# Substitutions in a nanobody against a plasmid stabilization protein

The target is a plasmid stabilization protein from Flavobacteriales, or possibly one domain of it: MEIVWSKEILRNYLGVLDYLFEHWSVKEIESFENTFDNLIARIKEHKEICPKSLLLNYRKCLIDKNNSLIYQEVNDVIFLIAIIDNKSLHQY

The starting nanobody, numbered sequentially along its chain, is: EVQVVESGGGLVQPGGSLRLSCAASGFTFDDILIHMGWYRQAPGNQHERVAIIIKNGRTLYPDSVKGRFTISRDNAKNTGYLQMNSLKSEDTAVYYCATRVLSIGGPAETYWGQGTQVTVSS

Predicted starting complex, target first:
Amino acid sequence: MEIVWSKEILRNYLGVLDYLFEHWSVKEIESFENTFDNLIARIKEHKEICPKSLLLNYRKCLIDKNNSLIYQEVNDVIFLIAIIDNKSLHQY
Amino acid sequence: EVQVVESGGGLVQPGGSLRLSCAASGFTFDDILIHMGWYRQAPGNQHERVAIIIKNGRTLYPDSVKGRFTISRDNAKNTGYLQMNSLKSEDTAVYYCATRVLSIGGPAETYWGQGTQVTVSS
Repeated sequence: MEIVWSKEILRNYLGVLDYLFEHWSVKEIESFENTFDNLIARIKEHKEICPKSLLLNYRKCLIDKNNSLIYQEVNDVIFLIAIIDNKSLHQY
Repeated sequence: EVQVVESGGGLVQPGGSLRLSCAASGFTFDDILIHMGWYRQAPGNQHERVAIIIKNGRTLYPDSVKGRFTISRDNAKNTGYLQMNSLKSEDTAVYYCATRVLSIGGPAETYWGQGTQVTVSS
């Protein structure tokens, strides 16, 4: 099963790392990256493991208390759409 | 597949300097190097991150090496460096380079080298 990164999620991912560098420690960066990687592995095993989002055909999963992953599965391809701030206003 | 090879370790006296190199290769045209870091592990101890540099050039060091160690990279060569100055016996460890790469069409991955020994001893 193939994973595809959008330009938006790349910016989101780098933005989370920049925030963690500015305000937290390397341990928080490692924790975020490990949790993200574990979630991707679980999605590859069970593409419908995460609840559906408010938008059709998207799924939303907690990465951690502050961040959620938005993804979509189409024809055995997992499209990583965005990482969103759980406390921010968003359409997902 | 991305491969990482460290070099530059060796034996040095206290107060001396060493420069470690981390050569990363095997990138495809869609691969993006997100960050590169140096870790060390002495016998009987847990590993410790001693430097990290991210894509935008920002660096971070723990207090144990701050002011003595400097991480840098040459993006044209996909090579990172760790300049270690004012070395102490407690810096003796195996030093590992770790490179985190986003591969378009796959998850982000962290690639580790085999390690290079640094020994600080009279």

None of these binders has been made or assayed, and all structures and outcomes are computed.

1. The first variant changes the nanobody's isoleucine 34 to methionine in CDR1 and alanine 108 to valine in CDR3. Ile34 rests on target Tyr13, while Ala108 grazes target Trp5 and Asp37. Computed binding is about unchanged, so the starting design remains the template. Met34 adds target Leu14 and Val108 meets Trp5, but hydrogen bonds lost elsewhere may offset these gains.

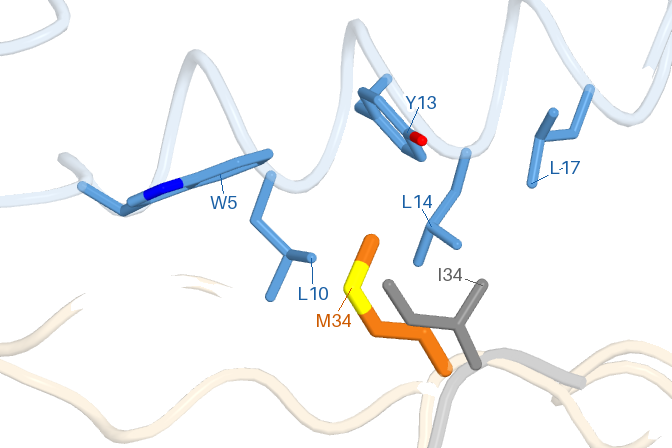
Isoleucine 34 to methionine, with the old side chain gray, the new one orange, and target Trp5, Leu10, Tyr13, Leu14 and Leu17 blue. These views use one predicted model apiece and draw its polar contacts as dashes; the text follows the consensus of the predictions, so the two can differ.

2. In CDR3, arginine 100 goes to glutamate and glycine 106 to leucine. Arg100 hydrogen-bonds to target Tyr13 and forms salt bridges with Glu33 and Asp37, while the Gly106 backbone bonds to target Ile3 and Trp5. The variant scores below the template. It has no reliable pose, plausibly because the glutamate repels those acids, though the leucine may contribute.

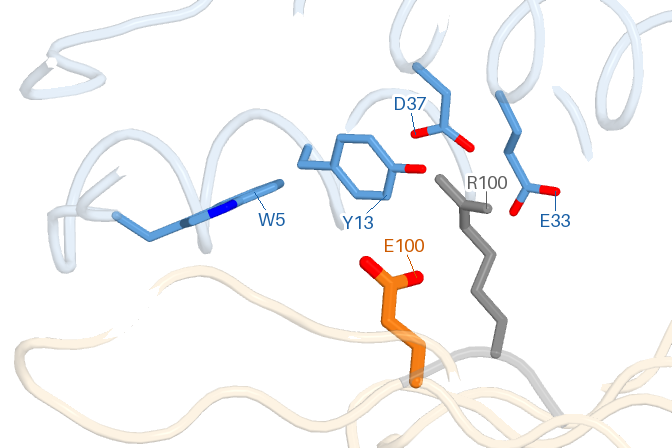
Arginine 100 to glutamate, with target Trp5, Tyr13, Glu33 and Asp37.

3. This variant combines arginine 58 to tryptophan and leucine 60 to glycine in CDR2 with glycine 105 to alanine and glycine 106 to aspartate in CDR3. Arg58 pairs with target Glu22, Leu60 covers target Phe21 and Val26, and both CDR3 glycines bond to the backbone of target Ile3. Computed binding goes down. The pose is uncertain, and disturbing both loops at once may cost too many contacts.

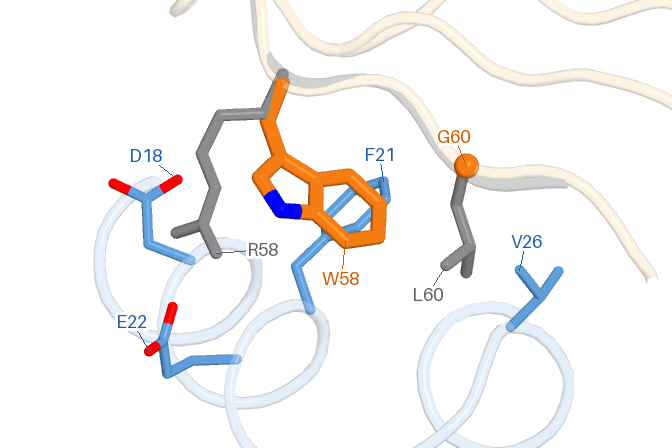
Arginine 58 to tryptophan and leucine 60 to glycine, laid onto the template's pose near target Phe21, Glu22 and Val26.

4. Histidine 35 to tyrosine (CDR1) and isoleucine 52 to threonine (CDR2) accompany arginine 100 to tryptophan and glycine 106 to tyrosine. His35 and Arg100 engage target Glu33, Ile52 touches target Phe21, and Gly106 bonds to target Ile3 and Trp5. The combination scores below the template. No dependable pose emerges, and losing the arginine's charge is only one possible cause.

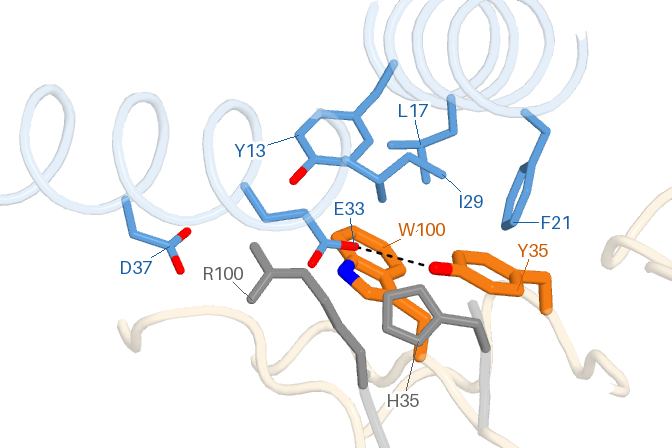
Arginine 100 to tryptophan and histidine 35 to tyrosine, near target Tyr13, Glu33 and Asp37.

5. Isoleucine 104 to leucine alters a CDR3 residue that only brushes target Trp5. Computed binding holds about steady, and the template stays. Leu104 makes a backbone hydrogen bond with Trp5, perhaps balanced by the loss of the bond between framework Tyr39 and target Glu30.

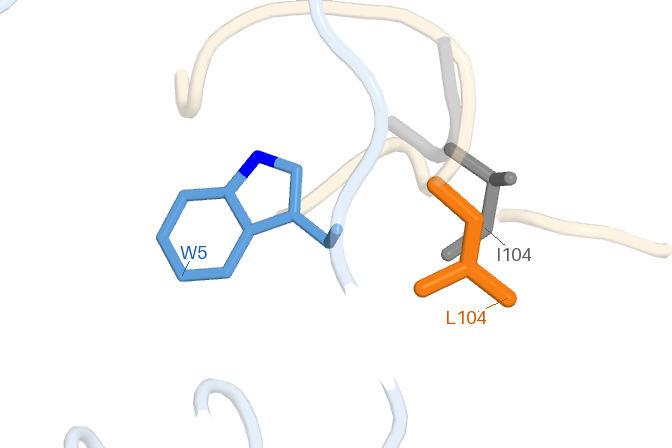
Isoleucine 104 to leucine, beside target Trp5.

6. Leucine 60 to isoleucine is paired with arginine 100 to serine. Leu60 lies against target Phe21 and Val26, and Arg100 bridges target Glu33 and Asp37. Computed binding goes down. The nanobody cannot be placed with confidence. Serine is too short and lacks the charge to replace those salt bridges, which makes it the likelier cause.

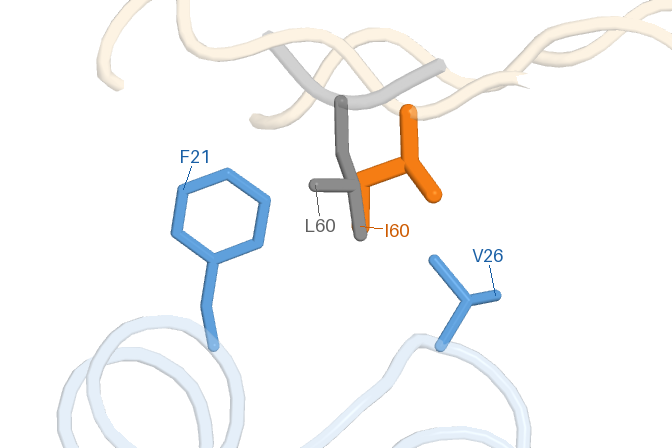
Leucine 60 to isoleucine, with target Phe21 and Val26.

7. Glycine 105 to arginine and glycine 106 to serine add side chains where CDR3 bonds to the backbone of target Ile3. The variant scores about level with the template and is not kept. Arg105 forms a salt bridge with target Glu2, and Ile104 gains a backbone bond to target Trp5. Losing the bonds to Ile3 may cancel the benefit.

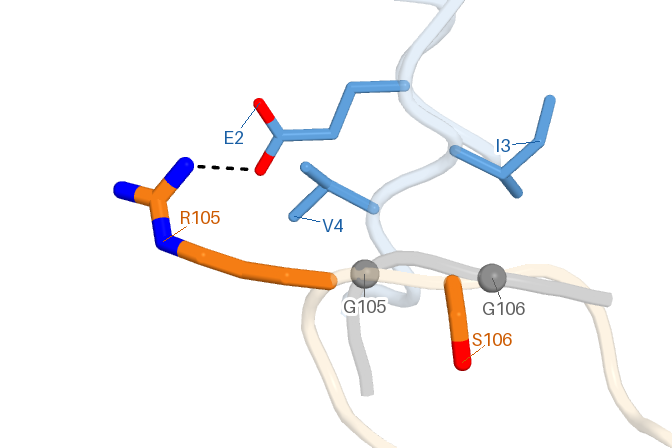
Glycine 105 to arginine and glycine 106 to serine, with target Glu2, Ile3 and Val4.

8. Next come arginine 58 to lysine and, in CDR3, leucine 102 to aspartate. Arg58 pairs with target Glu22, and Leu102 leans on target Trp5. This pair scores below the template. Its pose is unresolved, but a carboxylate beside a hydrophobic ring is probably costly, and lysine may also replace arginine imperfectly.

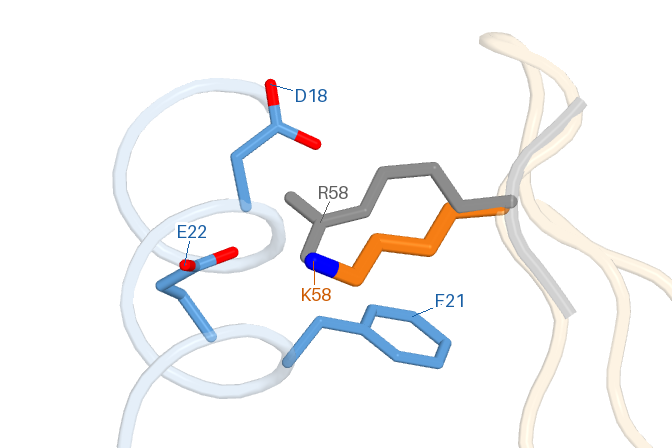
Arginine 58 to lysine, laid onto the template's pose near target Asp18, Phe21 and Glu22.

9. Leucine 60 to aspartate comes with alanine 108 to proline. Leu60 sits on target Phe21 and Val26, whereas Ala108 scarcely reaches target Trp5 and Asp37. Computed binding goes up sharply, and this variant becomes the template. The pose shifts: Pro108 settles against target Trp5 and Tyr13, and the nanobody's Ile32, Ile34 and Ile54 gain contacts with target Leu14, Leu17 and Val26, respectively. Asp60 still touches Val26 but lies near the like charge of target Glu30. The new packing and a stiffer loop may outweigh that repulsion, although neither substitution can be credited alone.

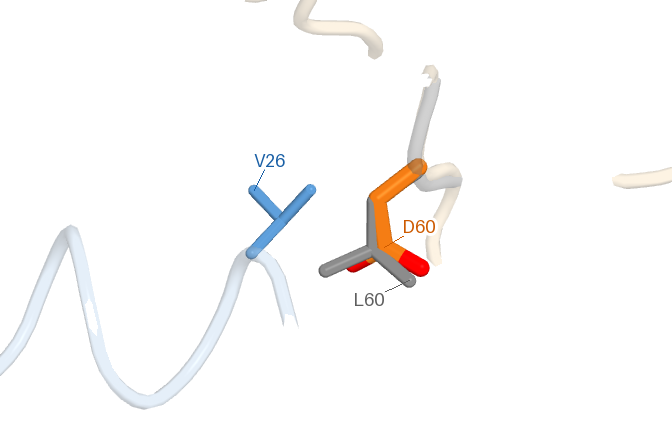
Leucine 60 to aspartate near target Val26, with the old binder laid onto the new pose.

10. Glycine 105 to arginine is now made alone, at a position that just skims target Trp5 in the shifted pose. The variant scores above the template and replaces it. Arg105 itself makes little contact, but the backbones of the nanobody's Ser103 and Gly106 gain hydrogen bonds to Trp5. The benefit may therefore come through the loop's shape.

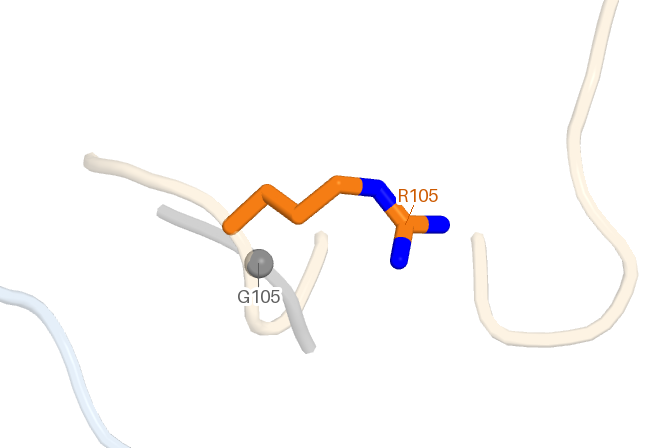
Glycine 105 to arginine, with no target residue close enough to be drawn.

11. Within CDR3, serine 103 goes to threonine and proline 107 to tyrosine. The Ser103 backbone bonds to target Trp5, and Pro107 contacts target Ile3 and Trp5. Computed binding goes down. Tyr107 keeps those contacts and adds target Ile40, but Thr103 loses the hydrogen bond. Threonine's branching close to the backbone may suit this loop poorly.

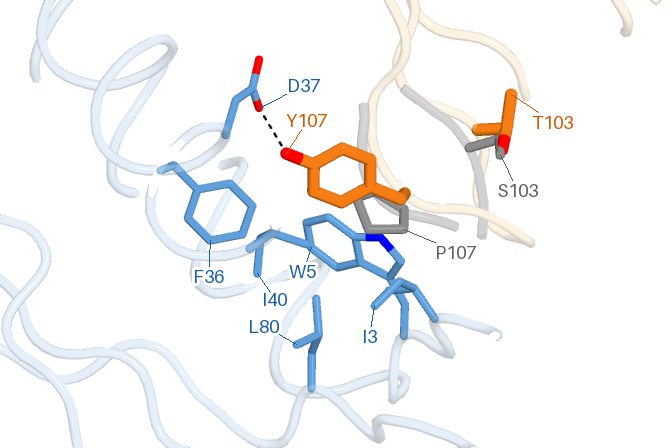
Proline 107 to tyrosine and serine 103 to threonine, near target Ile3, Trp5, Phe36 and Ile40.

12. Isoleucine 104 to leucine returns, with Ile104 now lying against target Lys7 and Leu10. Computed binding hardly moves, leaving the template in place. Leucine touches the same residues, so these similarly sized hydrophobic side chains seem interchangeable here.

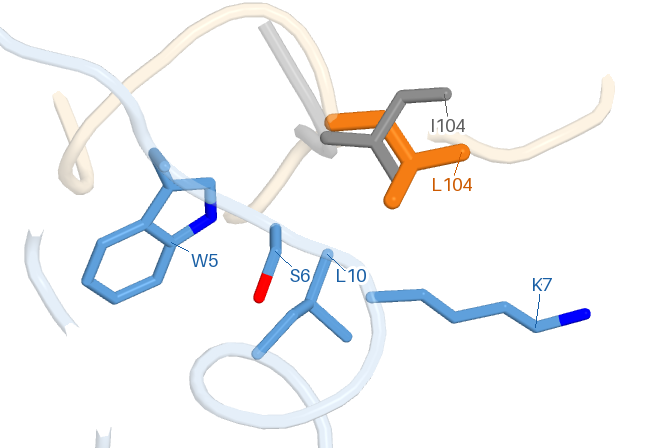
Isoleucine 104 to leucine, with target Trp5, Ser6, Lys7 and Leu10.

13. Arginine 100 to phenylalanine replaces a side chain that bonds to target Tyr13, rests on Glu33 and pairs with Asp37. The variant scores far below the template. No trustworthy pose remains. This single substitution isolates the importance of Arg100, and together with the glutamate, tryptophan and serine variants it suggests that this acidic patch needs a positive hydrogen-bond donor.

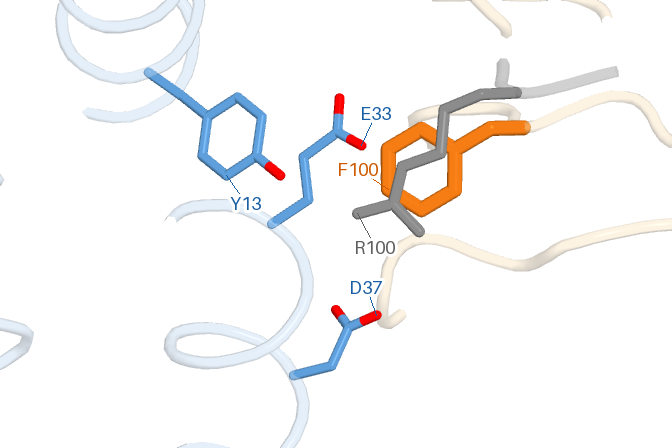
Arginine 100 to phenylalanine, with target Tyr13, Glu33 and Asp37.

14. Glycine 106 to proline changes a residue whose backbone bonds to target Trp5. The result scores about even with the template, which is retained. Pro106 nestles among target Ile3, Val4, Trp5 and Leu80, but the backbone bond disappears, as does the bond from Arg100 to target Tyr13. Packing appears to be traded for hydrogen bonding.

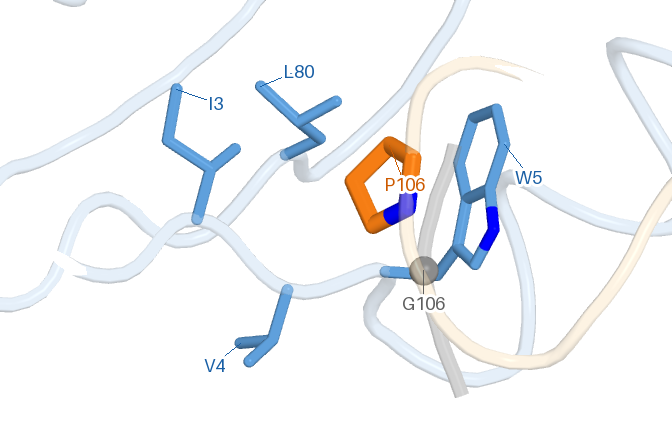
Glycine 106 to proline, with target Ile3, Val4, Trp5 and Leu80.

15. Leucine 102 to isoleucine is combined with serine 103 to histidine. Leu102 contacts target Leu10, Tyr13 and Leu14, and Ser103 bonds through its backbone to target Trp5. Computed binding goes up, and both substitutions enter the template. Ile102 exchanges Leu14 for Trp5, His103 preserves the backbone bond, and the nanobody's Ile32 reaches Leu10. A closer fit between the target's strand and helix is a possible reason.

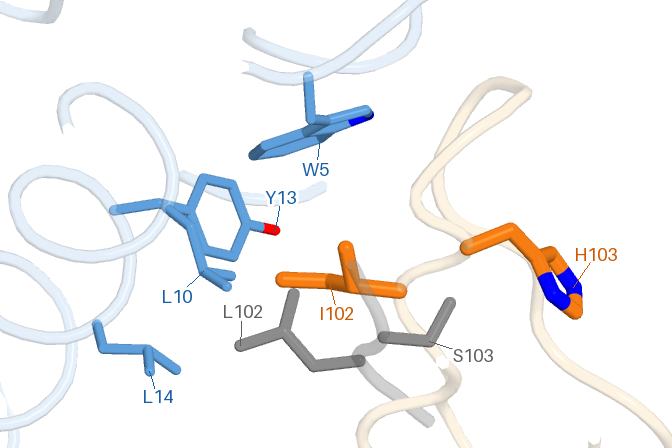
Leucine 102 to isoleucine and serine 103 to histidine, with target Trp5, Leu10, Tyr13 and Leu14.

16. Histidine 35 to tyrosine and arginine 58 to lysine alter residues that face acids. His35 hydrogen-bonds to target Glu33, while Arg58 pairs with target Glu22 and lies along Phe21. The variant scores below the template. Both new side chains keep these interactions, so the contacts do not explain the drop.

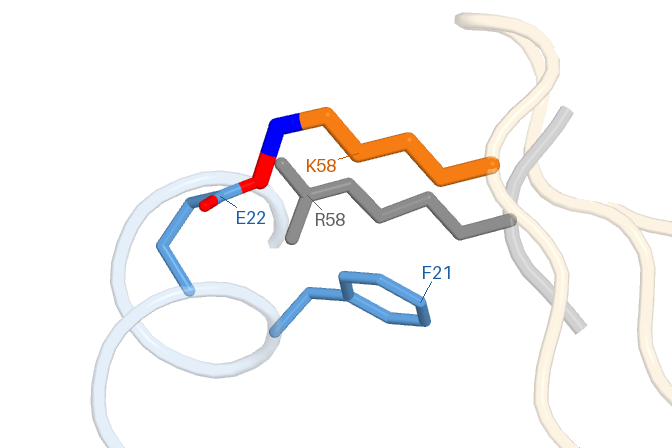
Arginine 58 to lysine, with target Phe21 and Glu22.

17. Here histidine 35 goes to threonine and isoleucine 104 to leucine. His35 bonds to target Glu33, and Ile104 now shares a backbone bond with target Trp5. With computed binding essentially unchanged, the template stands. Thr35 makes no lasting contact, while Leu104 keeps its bond and adds packing against Trp5. Either the effects cancel or the histidine's bond matters little.

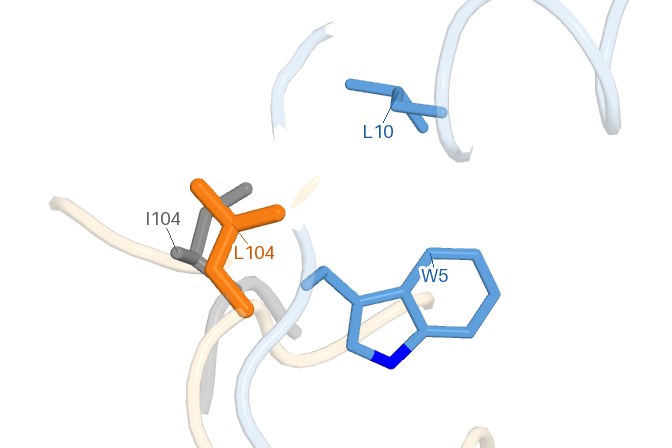
Isoleucine 104 to leucine, with target Trp5 and Leu10.

18. This variant joins histidine 35 to asparagine, lysine 55 to histidine, isoleucine 104 to leucine and proline 107 to alanine. His35 bonds to target Glu33, Lys55 in CDR2 has no stable partner, Ile104 bonds to target Trp5, and Pro107 touches target Ile3. Computed binding goes up, and all four are kept. His55 meets target Leu14 and hydrogen-bonds to Asp18, Leu104 adds packing against Trp5, and Asn35 and Ala107 make only glancing contact. The new His55 contacts may explain the gain, but no variant isolates them.

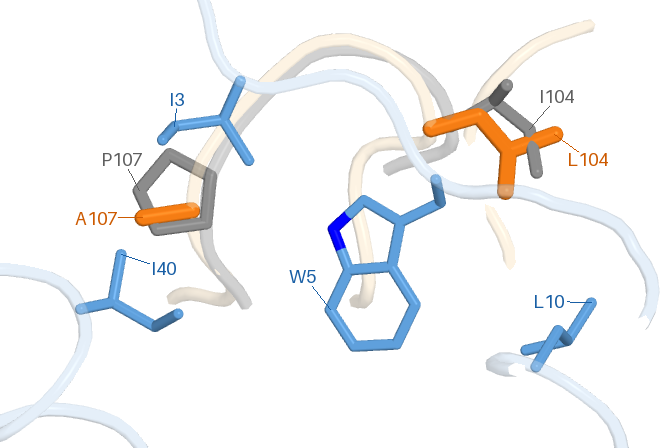
Isoleucine 104 to leucine and proline 107 to alanine, with target Ile3, Trp5, Leu10 and Ile40.

Variant 18 is the best design, scoring far above the start with a confidently predicted interface: EVQVVESGGGLVQPGGSLRLSCAASGFTFDDILINMGWYRQAPGNQHERVAIIIHNGRTDYPDSVKGRFTISRDNAKNTGYLQMNSLKSEDTAVYYCATRVIHLRGAPETYWGQGTQVTVSS

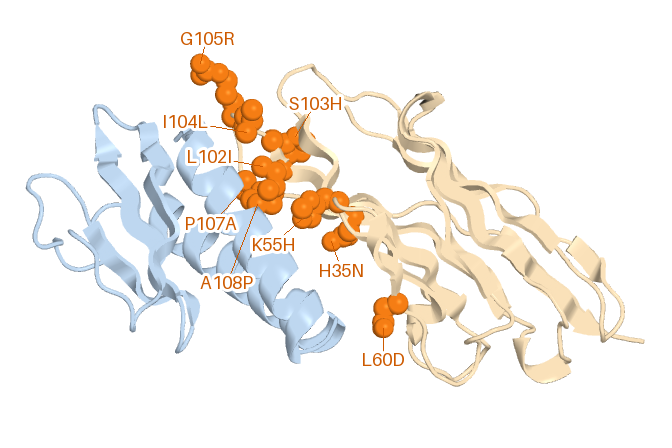
The final complex, with the target pale blue, the binder pale orange and side chains that differ from the start as orange spheres.

Against this target, the predictions most clearly favor arginine at nanobody position 100, facing target Tyr13, Glu33 and Asp37. They also favor a CDR3 whose backbone at 103, 104 and 106 hydrogen-bonds to the target strand at Ile3 and Trp5, with nonpolar Ile102, Leu104 and Pro108 gathered around the tryptophan.

In the best model, the nanobody's Arg49, Arg58 and Arg105 pair with target Glu30, Glu22 and Glu2, respectively. Its Tyr39 also bonds to Glu30, its polar His55 and Asn56 bond to target Asp18, and its hydrophobic Ile52 and Ile54 cover target Val26 and Phe21.

The predictions argue most strongly against replacing Arg100. On the weaker evidence of combined substitutions, they also disfavor aspartate at 102, tyrosine at 35, lysine or tryptophan at 58, threonine at 103 paired with tyrosine at 107, and bulky or acidic residues at 106.